The binder covers a patch of β-strands on a DUF3047 family protein from Pseudomonadota, along with neighbouring loops and the edge of a helix. Aromatic and aliphatic side chains lie exposed on the strands, bordered by charged residues, most of them acidic. The structures and binding effects described here come from computation and are best read as informed estimates, since none has been measured.

Target sequence: MLAFSSMAPASLAAQGAPAPATAPAVDYASLADLVVQSPLIIDATIRSAAKIKGDEAAGLAPGHTRFYVEADVGTLVRGTSAIPQRVGWVVDAAPDWRGRAPNLKKRRVLAFARPVAGRPDQVQLVTPGAQRDWSPATDSLARRIAKEASAPDAPPIITDIRSAFHVPGALPGEGETQIFLVTEDNRPAALSILRRPGEQPRWSVALTEIIDDAAAAPGRDTLLWYRLACALPPTLPERATASLEPDDSAQAQADYRYVIEQLGPCRNGTNTTSISGDAARG

Starting binder, a 92-residue miniprotein: MERFMKLLEKAMSGDYSKEEKKMILRFVLRKLKKEFGDVSDDAKELLDDIEDALETAGDDDLEEIVEMIKKLLKELEKMEKDDDDDDDDDDD

A model of the two together, with the target as the first chain:
Amino acid sequence: MLAFSSMAPASLAAQGAPAPATAPAVDYASLADLVVQSPLIIDATIRSAAKIKGDEAAGLAPGHTRFYVEADVGTLVRGTSAIPQRVGWVVDAAPDWRGRAPNLKKRRVLAFARPVAGRPDQVQLVTPGAQRDWSPATDSLARRIAKEASAPDAPPIITDIRSAFHVPGALPGEGETQIFLVTEDNRPAALSILRRPGEQPRWSVALTEIIDDAAAAPGRDTLLWYRLACALPPTLPERATASLEPDDSAQAQADYRYVIEQLGPCRNGTNTTSISGDAARG
Amino acid sequence: MERFMKLLEKAMSGDYSKEEKKMILRFVLRKLKKEFGDVSDDAKELLDDIEDALETAGDDDLEEIVEMIKKLLKELEKMEKDDDDDDDDDDD
């Protein structure tokens, strides 16, 4: 007589109550990575896929197959109207569950690419596998991100943390930390973290010289959230707090850690936040 | 008061850009206005004047604005001293 093994599944099932009616089908940060790198985003249907073998497949990841595809262009999510009706590109495709090359013919895809100089009928994917199966959800999100990234008020690309400043309040436990960011286009940007006794910290992003007390933290799955969550290092660099007294430095570090916790990971459950330069020292 | 004076000195002596200094000074002014805006009509007027000056300040104006804030802090400290020291003249 064997005991029932259902007790563990029942515990997981209780925590796994039915998903919301509109659970997200597409990870925002993964798609935003592709959109923001890509001057061309092409809704296309693959008509031919020829395997590339031998020396021309050098550098291919294990189990992957390199294809040259030709596709009929449906619409442009991003790019100029000068793209031909038929375009080609190289894509590295992961194996299926049996370890075999996937069948790419007749697939409708979004291709994330840059133009190839002197070859208007070709594009180059921004990464070797930078295509996605087309769906209404993926198409809609890609178009929204592209529109956000092209807006005059689009959030800047964050490249570094420059410095921190802490201002104690009148009461114990009160204070505000300002963390000044470096942007690619030199626009001002700062994190502002306000603490009051007995309350959770409040934080916001200033994209001008003016800090607005009514400003809110960015919502998840927005371009501003993405620029922060996927660029900020896990800890403040030493230089950012080097001029602070020990108590101010400790408070600035605690406030920054709170922001990192609230942002959450750039991508769910796989890799750490993409970090320029400092993560290897760690 | 001593905290605000230290903050101004840190802001101006630290490795901060012009834009960062303006953000810090705006923060200091907001805190002063919130804490002392109702203490006297003169303090309120000076805070408003400093805020107006900071709004239009160029690179060369920030040191003048800091001096205006320092003057305000000294006036606010003097007002606190006068309340505490009103009876100290009986030594004369």

Every target residue discussed is numbered above 160, so lower numbers always belong to the binder. In the starting model, the binder's first helix sets Arg3 against Pro168 and Leu7 against Phe165 and Val167, while Lys10 forms salt bridges with Glu245 and Asp248. Tyr16, in the following loop, rests on Ser163.

The second helix lays Met23 and Ile24 on the target's Phe180, and Phe27 on Val167 and Glu176. Around them, Glu20 pairs with Arg162, Arg30 with Glu176, and both Lys22 and Arg26 with Glu209, which also has the binder's Glu19 nearby. Each variant is made from, and compared with, the best design up to that point, called the parent sequence.

## Variant 1: Arg3, Lys10 and Glu20

Flag on Arg3→Phe/Lys10→Arg/Glu20→Gln: a predicted affinity loss. In the parent, Arg3 lies against Pro168, Lys10 pairs with Glu245 and Asp248, and Glu20 pairs with Arg162 while touching Phe180. The variant has no reliable bound pose, so its new contacts cannot be read. Glutamine lacks the charge needed for a salt bridge to Arg162, which is a plausible cost, but any of the three mutations could be responsible. The parent sequence stays.

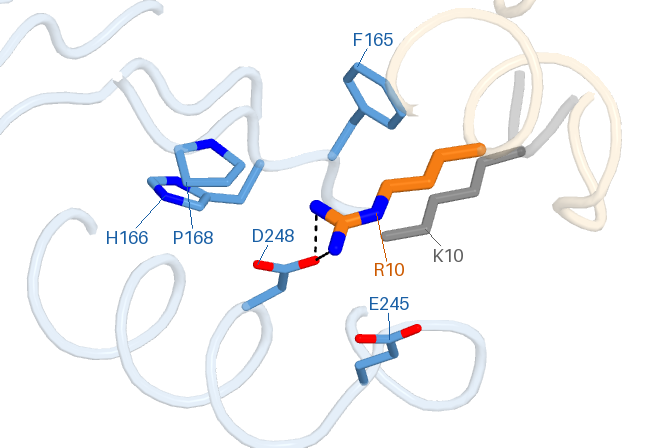
Lys10→Arg near the target's Phe165, Glu245 and Asp248, with the old side chain in gray, the new one in orange and target residues in blue. Throughout, dashed lines are the polar contacts of just the one model drawn; some don't hold up in repeat predictions, and the text doesn't count them.

## Variant 2: Tyr16, Arg30 and Glu35

Basically, Tyr16→Phe/Arg30→Tyr/Glu35→Met pushes predicted binding downward. Again the binder cannot be placed with confidence. Tyr16, which rests on Ser163, loses its hydroxyl, and Glu35 has no lasting target contact to give up. Arg30 both pairs with Glu176 and leans on Ile211. Tyrosine might keep the nonpolar contact but cannot supply the positive charge, making it a reasonable but unproven suspect. None of the mutations is kept.

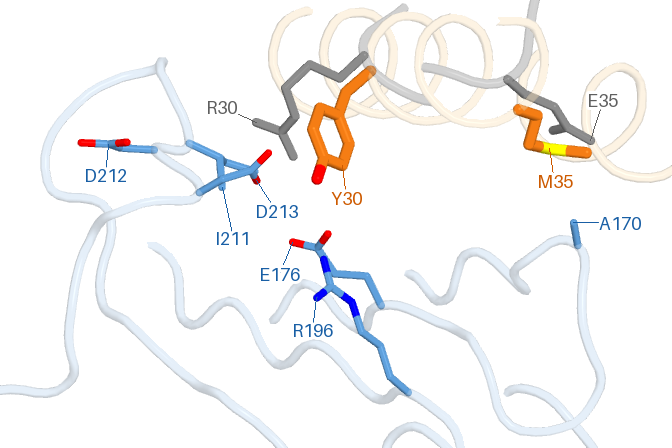
Arg30→Tyr and Glu35→Met, with the variant laid onto the parent's pose, shown with the target's Ala170, Glu176, Ile211 and Asp213.

## Variant 3: Arg26

Incorporating Arg26→Met is not expected to alter affinity. Arg26 lies along Glu209, forms a salt bridge with it and donates a hydrogen bond to its backbone, whereas methionine only grazes Glu209 and Ile211. Elsewhere, Glu20 loses contact with Phe180, and Glu19 no longer sits close to the like-charged Glu209. Relief of that repulsion may offset the losses, or the arginine's bonds may simply be worth little. The parent sequence is retained.

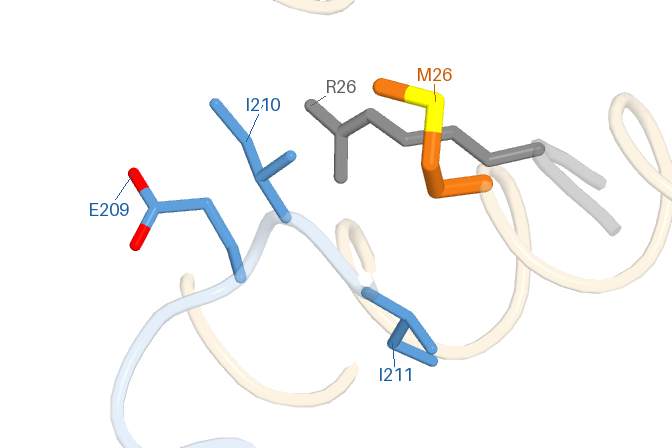
Arg26→Met beside the target's Glu209, Ile210 and Ile211.

## Variant 4: Lys10, Arg30 and Glu35

Lys10→Arg/Arg30→Met/Glu35→Lys weakens predicted binding, and no dependable pose emerges. Arginine preserves the charge that Lys10 offers Glu245 and Asp248, though in a bulkier group. Methionine removes the charge that Arg30 offers Glu176, and position 35 has no steady contact in the parent. This variant shares Lys10→Arg with variant 1 and the loss of Arg30 with variant 2, so the causes cannot be separated. It is set aside.

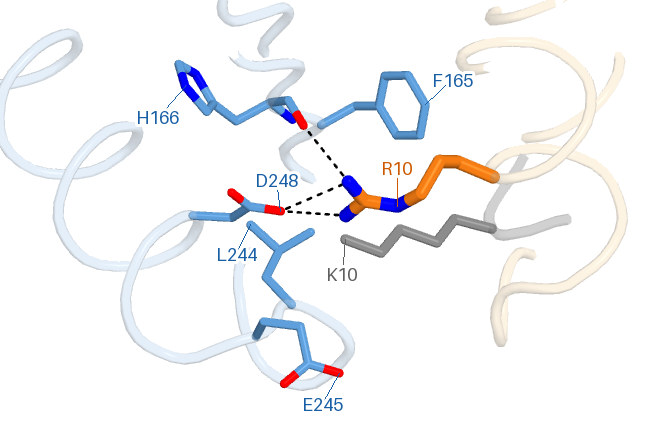
Lys10→Arg with the target's Phe165, His166, Leu244, Glu245 and Asp248.

## Variant 5: Glu20

All told, the Glu20→Val variant is predicted to bind the target more weakly. This single mutation is enough to leave the pose uncertain. Glutamate reaches from the second helix to pair with Arg162 and also touches Phe180. Valine is short, uncharged and branched next to the backbone, a shape less favorable in helices. The lost salt bridge is a likely cause, consistent with variant 1, although helix stability could contribute. Glu20 remains.

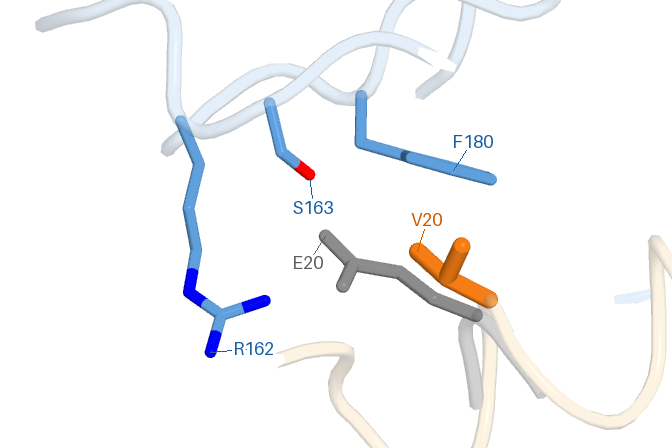
Glu20→Val, with the variant laid onto the parent's pose, beside the target's Arg162, Ser163 and Phe180.

## Variant 6: Tyr16, Glu19 and Glu35

The outcome of Tyr16→Trp/Glu19→Gly/Glu35→Asn is a predicted gain in binding to the target. Where tyrosine rests on Ser163 alone, the larger tryptophan ring also covers Arg162 and Phe180. Glycine removes the negative charge next to Glu209 and only brushes that residue and Pro188. Asn35, like the glutamate before it, has no consistent contact here.

Other contacts shift too. Arg3 pairs with Asp248, Lys6 pairs with Glu245, and Phe4 meets Val167. Leu7 leaves Val167, Glu20 leaves Phe180, and Arg26 loses its salt bridge to Glu209. Broader packing and reduced repulsion are both credible explanations, but neither is tested alone. This variant becomes the parent sequence.

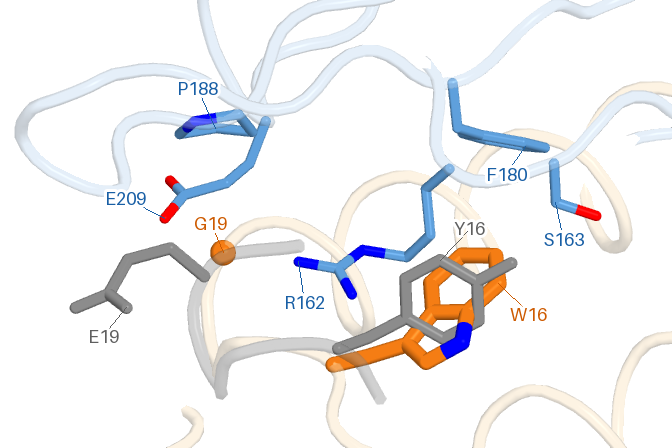
Tyr16→Trp and Glu19→Gly, with the old binder laid onto the new pose, near the target's Arg162, Ser163, Phe180, Pro188 and Glu209.

## Variant 7: Lys31

Flag on Lys31→Gln: a predicted affinity gain. In the current parent, Lys31 lies against Val167 and Glu176 and forms a salt bridge with the latter. Glutamine keeps the Val167 contact and hydrogen bonds to Glu176 instead. Lys34 now pairs with that glutamate, while Glu20 returns to Phe180 and Met23 reaches Thr208.

With Arg30 and Lys34 close by, Glu176 probably has enough positive partners, and a neutral amide may sit more comfortably beside the nonpolar Val167. Gln31 is carried forward.

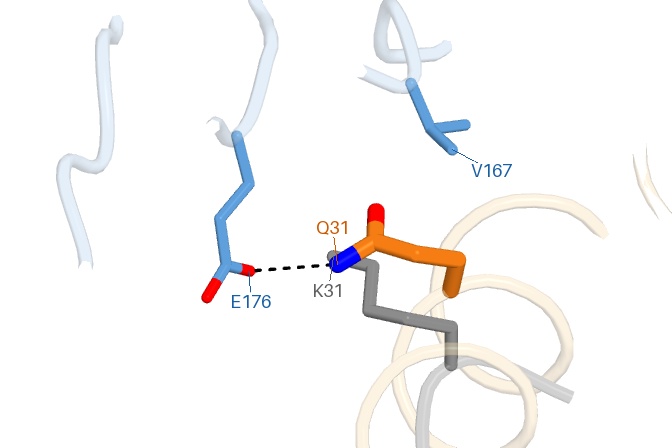
Lys31→Gln next to the target's Val167 and Glu176.

## Variant 8: Leu7

Basically, Leu7→Tyr pushes computed binding upward. Leucine by now touches only Phe165. Tyrosine extends across Phe165, His166, Val167 and Leu244, and forms a hydrogen bond to the backbone of His166. Lys10 also gains a hydrogen bond to the Ala164 backbone, while Met23 loses contact with Ala189.

The site appears to suit a side chain that can both cover nonpolar surface and satisfy an exposed backbone group on the strand, which leucine cannot do. Tyr7 joins the parent sequence.

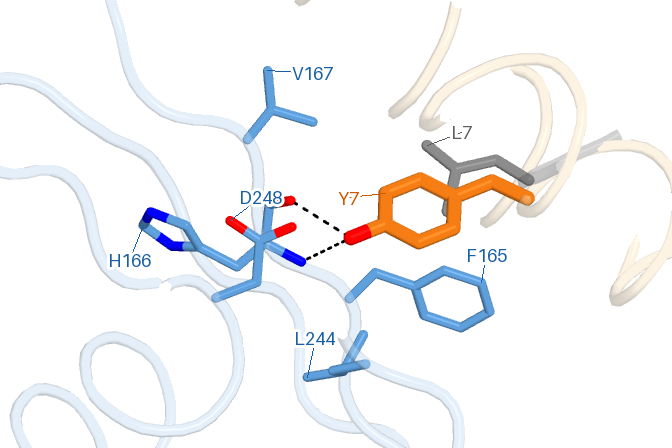
Leu7→Tyr among the target's Phe165, His166, Val167, Leu244 and Asp248.

## Variant 9: Phe4, Lys22 and Ile24

Incorporating Phe4→Tyr/Lys22→Arg/Ile24→Ala is predicted to boost affinity. Tyr4 sits on Val167 as phenylalanine does, and Arg22 lies against Glu209 as lysine does. Ala24 keeps isoleucine's contact with Phe180 but no longer reaches Phe165. Met23 regains Ala189, and Lys10 loses hydrogen bonds to Ser163, Ser243 and the Ala164 backbone.

These contacts do not explain the gain. A small, helix-favoring alanine might let its larger neighbours settle better, but no variant tests it separately. All three mutations are carried forward.

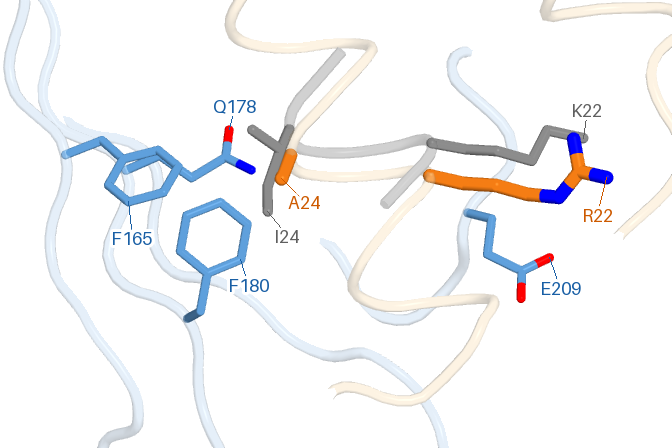
Ile24→Ala and Lys22→Arg with the target's Phe165, Gln178, Phe180 and Glu209.

## Variant 10: Arg26, Leu73 and Asp90

Arg26→Met/Leu73→Ile/Asp90→Lys has no appreciable effect on predicted binding. Methionine gives up arginine's hydrogen bond to the Glu209 backbone and most of its packing against Glu209 and Ile211. Positions 73 and 90, in the fourth helix, make no sustained target contact before or after. The result echoes variant 3 with Glu19 already gone, which favors the view that Arg26 contributes little. The parent sequence is unchanged.

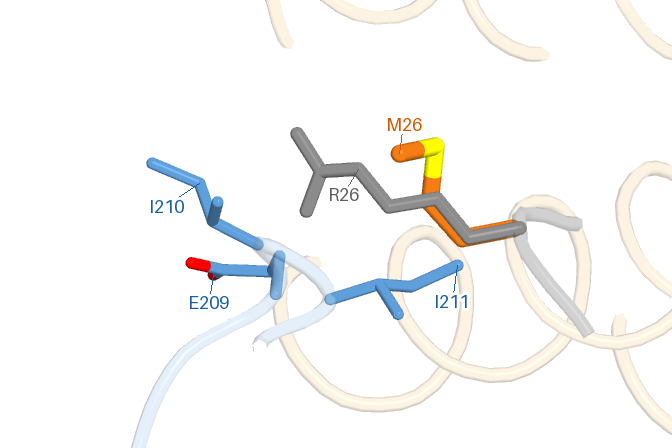
Arg26→Met at the target loop containing Glu209, Ile210 and Ile211.

## Variant 11: Phe27

All told, the Phe27→Leu variant is predicted to bind the target far more weakly. Leucine touches the same residues as phenylalanine: Phe165, Val167, Glu176 and Gln178. The visible changes are in the first helix, where Arg3 and Tyr4 lose Val167, Arg3 loses its salt bridge to Asp248, and Tyr7 picks up Pro168 and Asp248, hydrogen bonding to the latter.

The broad, flat ring probably fills this part of the sheet in a way leucine cannot, and may also help hold the first helix in position. Touching the same neighbours does not guarantee the same fit. Phe27 stays.

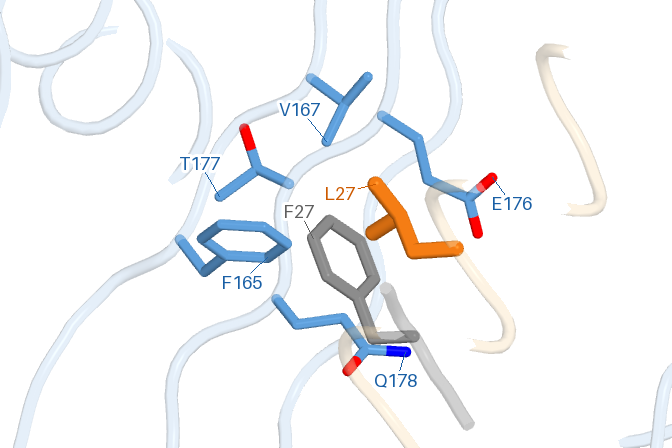
Phe27→Leu against the target's Phe165, Val167, Glu176 and Gln178.

## Variant 12: Arg30

The outcome of Arg30→Lys is no real change in predicted binding to the target. Lysine preserves the salt bridge to Glu176 and adds one to Asp213. Either basic side chain seems adequate here, and the extra pairing brings no evident benefit, perhaps because salt bridges near the surface must compete with water. The parent keeps Arg30.

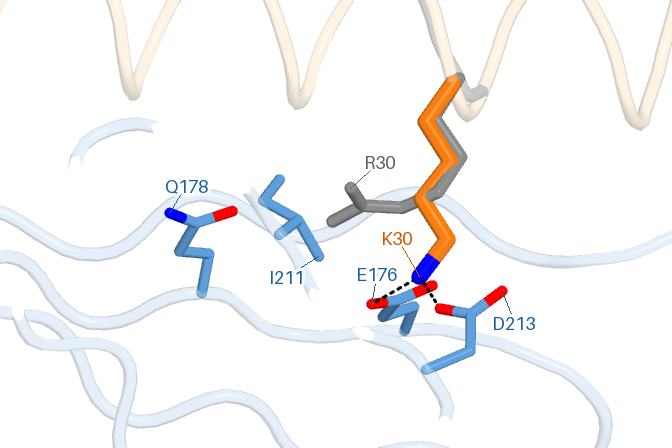
Arg30→Lys near the target's Glu176, Gln178, Ile211 and Asp213.

## Variant 13: Lys10, Glu20 and Arg30

Flag on Lys10→Asn/Glu20→His/Arg30→Ile: a predicted affinity loss. Asn10 gives up lysine's contact with Phe165 and scarcely reaches Ser243. His20 keeps Pro188 and gains Phe180 and a hydrogen bond to the Leu181 backbone, but abandons Arg162. Ile30 leans on Ile211 instead of pairing with Glu176.

The new contacts apparently fail to make up for those lost. Giving up the charges at positions 20 and 30 fits the earlier losses, although the share of each mutation is unknown. The variant is not adopted.

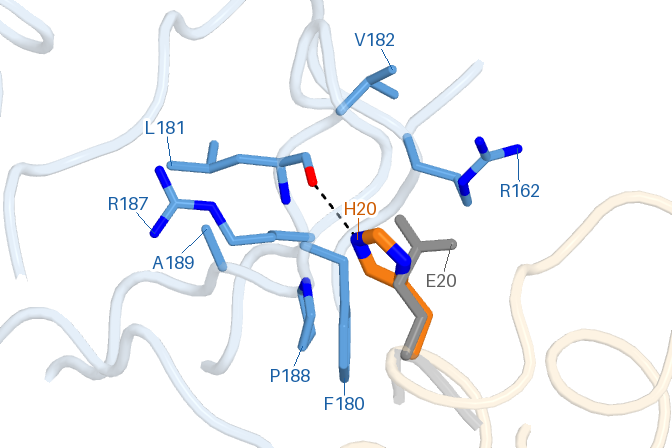
Glu20→His among the target's Arg162, Phe180, Leu181 and Pro188.

## Variant 14: Arg22

Basically, Arg22→Val leaves predicted binding where it is. Both side chains lie against Glu209, and the parent's arginine forms no salt bridge there for valine to lose. Position 22 thus seems to need neither length nor charge, which also suggests that Lys22→Arg is not the main source of the gain in variant 9. Arg22 is retained.

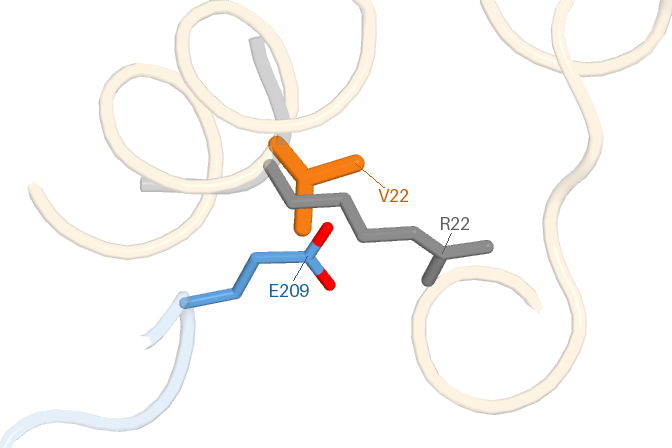
Arg22→Val beside the target's Glu209.

## Variant 15: Lys10, Arg26 and Arg30

Incorporating Lys10→Glu/Arg26→Met/Arg30→Lys is not expected to alter affinity. Glu10 exchanges lysine's packing on Phe165 for hydrogen bonds to Ser163 and Ser243. Met26 again loses the backbone hydrogen bond and makes only glancing contact with Glu209 and Ile211, while Lys30 pairs with Glu176 and Asp213.

The last two mutations are each neutral alone, so the charge reversal at position 10 is probably tolerated too. In this parent Lys10 has no salt bridge to lose, and Arg3 and Lys6 serve its original partners. The parent sequence stands.

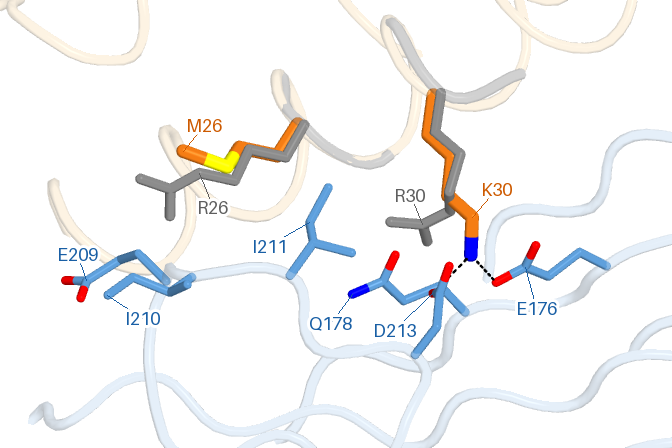
Arg30→Lys and Arg26→Met with the target's Glu176, Glu209, Ile211 and Asp213.

## Variant 16: Lys10, Arg22 and Asp61

Lys10→Glu/Arg22→Lys/Asp61→Gln has essentially no effect on modelled binding. Glu10 once more trades Phe165 for hydrogen bonds to Ser163 and Ser243. Lys22 adds a salt bridge to the existing contact with Glu209, and Arg26 picks up Ile210. Position 61, in the fourth helix, has no stable contact in either form. As in variant 12, an added salt bridge comes with no detectable gain, and the mutations are not kept.

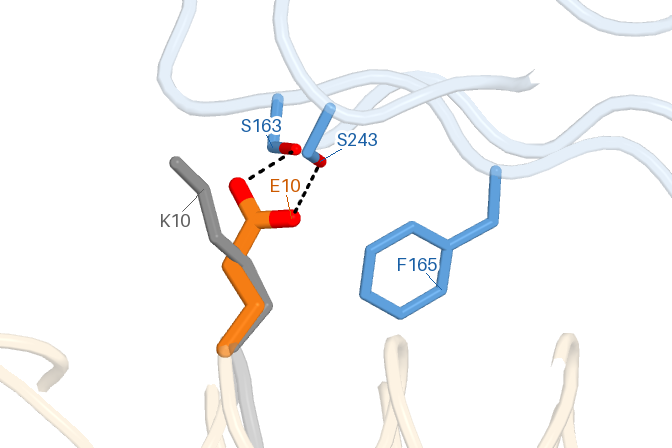
Lys10→Glu near the target's Ser163, Phe165 and Ser243.

## Variant 17: Arg30, Met68 and Asp88

All told, the Arg30→Lys/Met68→Gln/Asp88→Gly variant is predicted to bind the target no differently. Lys30 maintains the salt bridge to Glu176, this time without Asp213. Positions 68 and 88 lie in the fourth helix and do not steadily engage the target in either design. The interface chemistry is largely preserved, and the parent sequence remains in place.

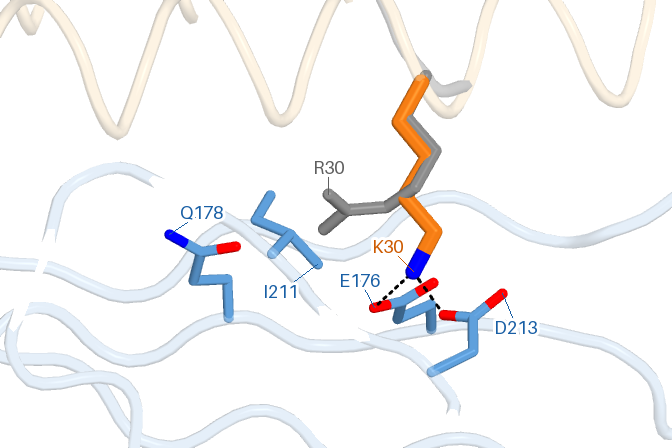
Arg30→Lys with the target's Glu176, Gln178, Ile211 and Asp213.

## The resulting design

The best design overall is variant 9, which carries Phe4→Tyr/Leu7→Tyr/Tyr16→Trp/Glu19→Gly/Lys22→Arg/Ile24→Ala/Lys31→Gln/Glu35→Asn. It is predicted to bind far better than the starting binder, and its interface is modelled with confidence. In this model Asn35 also forms a hydrogen bond to the backbone of Pro168.

Final sequence: MERYMKYLEKAMSGDWSKGEKRMALRFVLRQLKKNFGDVSDDAKELLDDIEDALETAGDDDLEEIVEMIKKLLKELEKMEKDDDDDDDDDDD

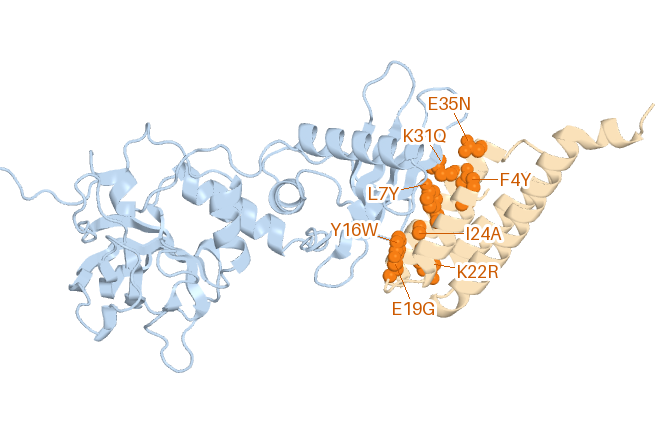
The final complex, with the target in pale blue, the binder in pale orange and the side chains that differ from the start as orange spheres.

## What the target asks of a binder

The predictions favor aromatic coverage of the strand surface formed by the target's Phe165, Val167 and Phe180. The clearest cases are phenylalanine at binder position 27 and tyrosine at position 7, where it also bonds to the His166 backbone. Leucine fares worse at both. Trp16, Tyr4 and a small Ala24 belong to the favored arrangement, though each arrives with other mutations. Met23 spans Phe180, Pro188 to Ala190, Ala206 and Glu209, but is never varied.

Around this core, the predictions favor glutamate at position 20 facing Arg162, arginine or lysine at position 30 facing Glu176, and glutamine over lysine at position 31. Every variant that removes the charge at 20 or 30 is predicted to bind more weakly, although only position 20 has such a mutation tested alone. Arg3, Lys6 and Lys34 supply further partners for the target's acidic border.

Positions 22 and 26 tolerate nonpolar replacements, position 10 accepts glutamate in the final background, and the fourth-helix positions tried appear to matter little. The models argue against shrinking Phe27, breaking the pairs with Arg162 and Glu176 and, more tentatively, placing an acid at position 19 beside Glu209. They give little reason to add further salt bridges at the rim.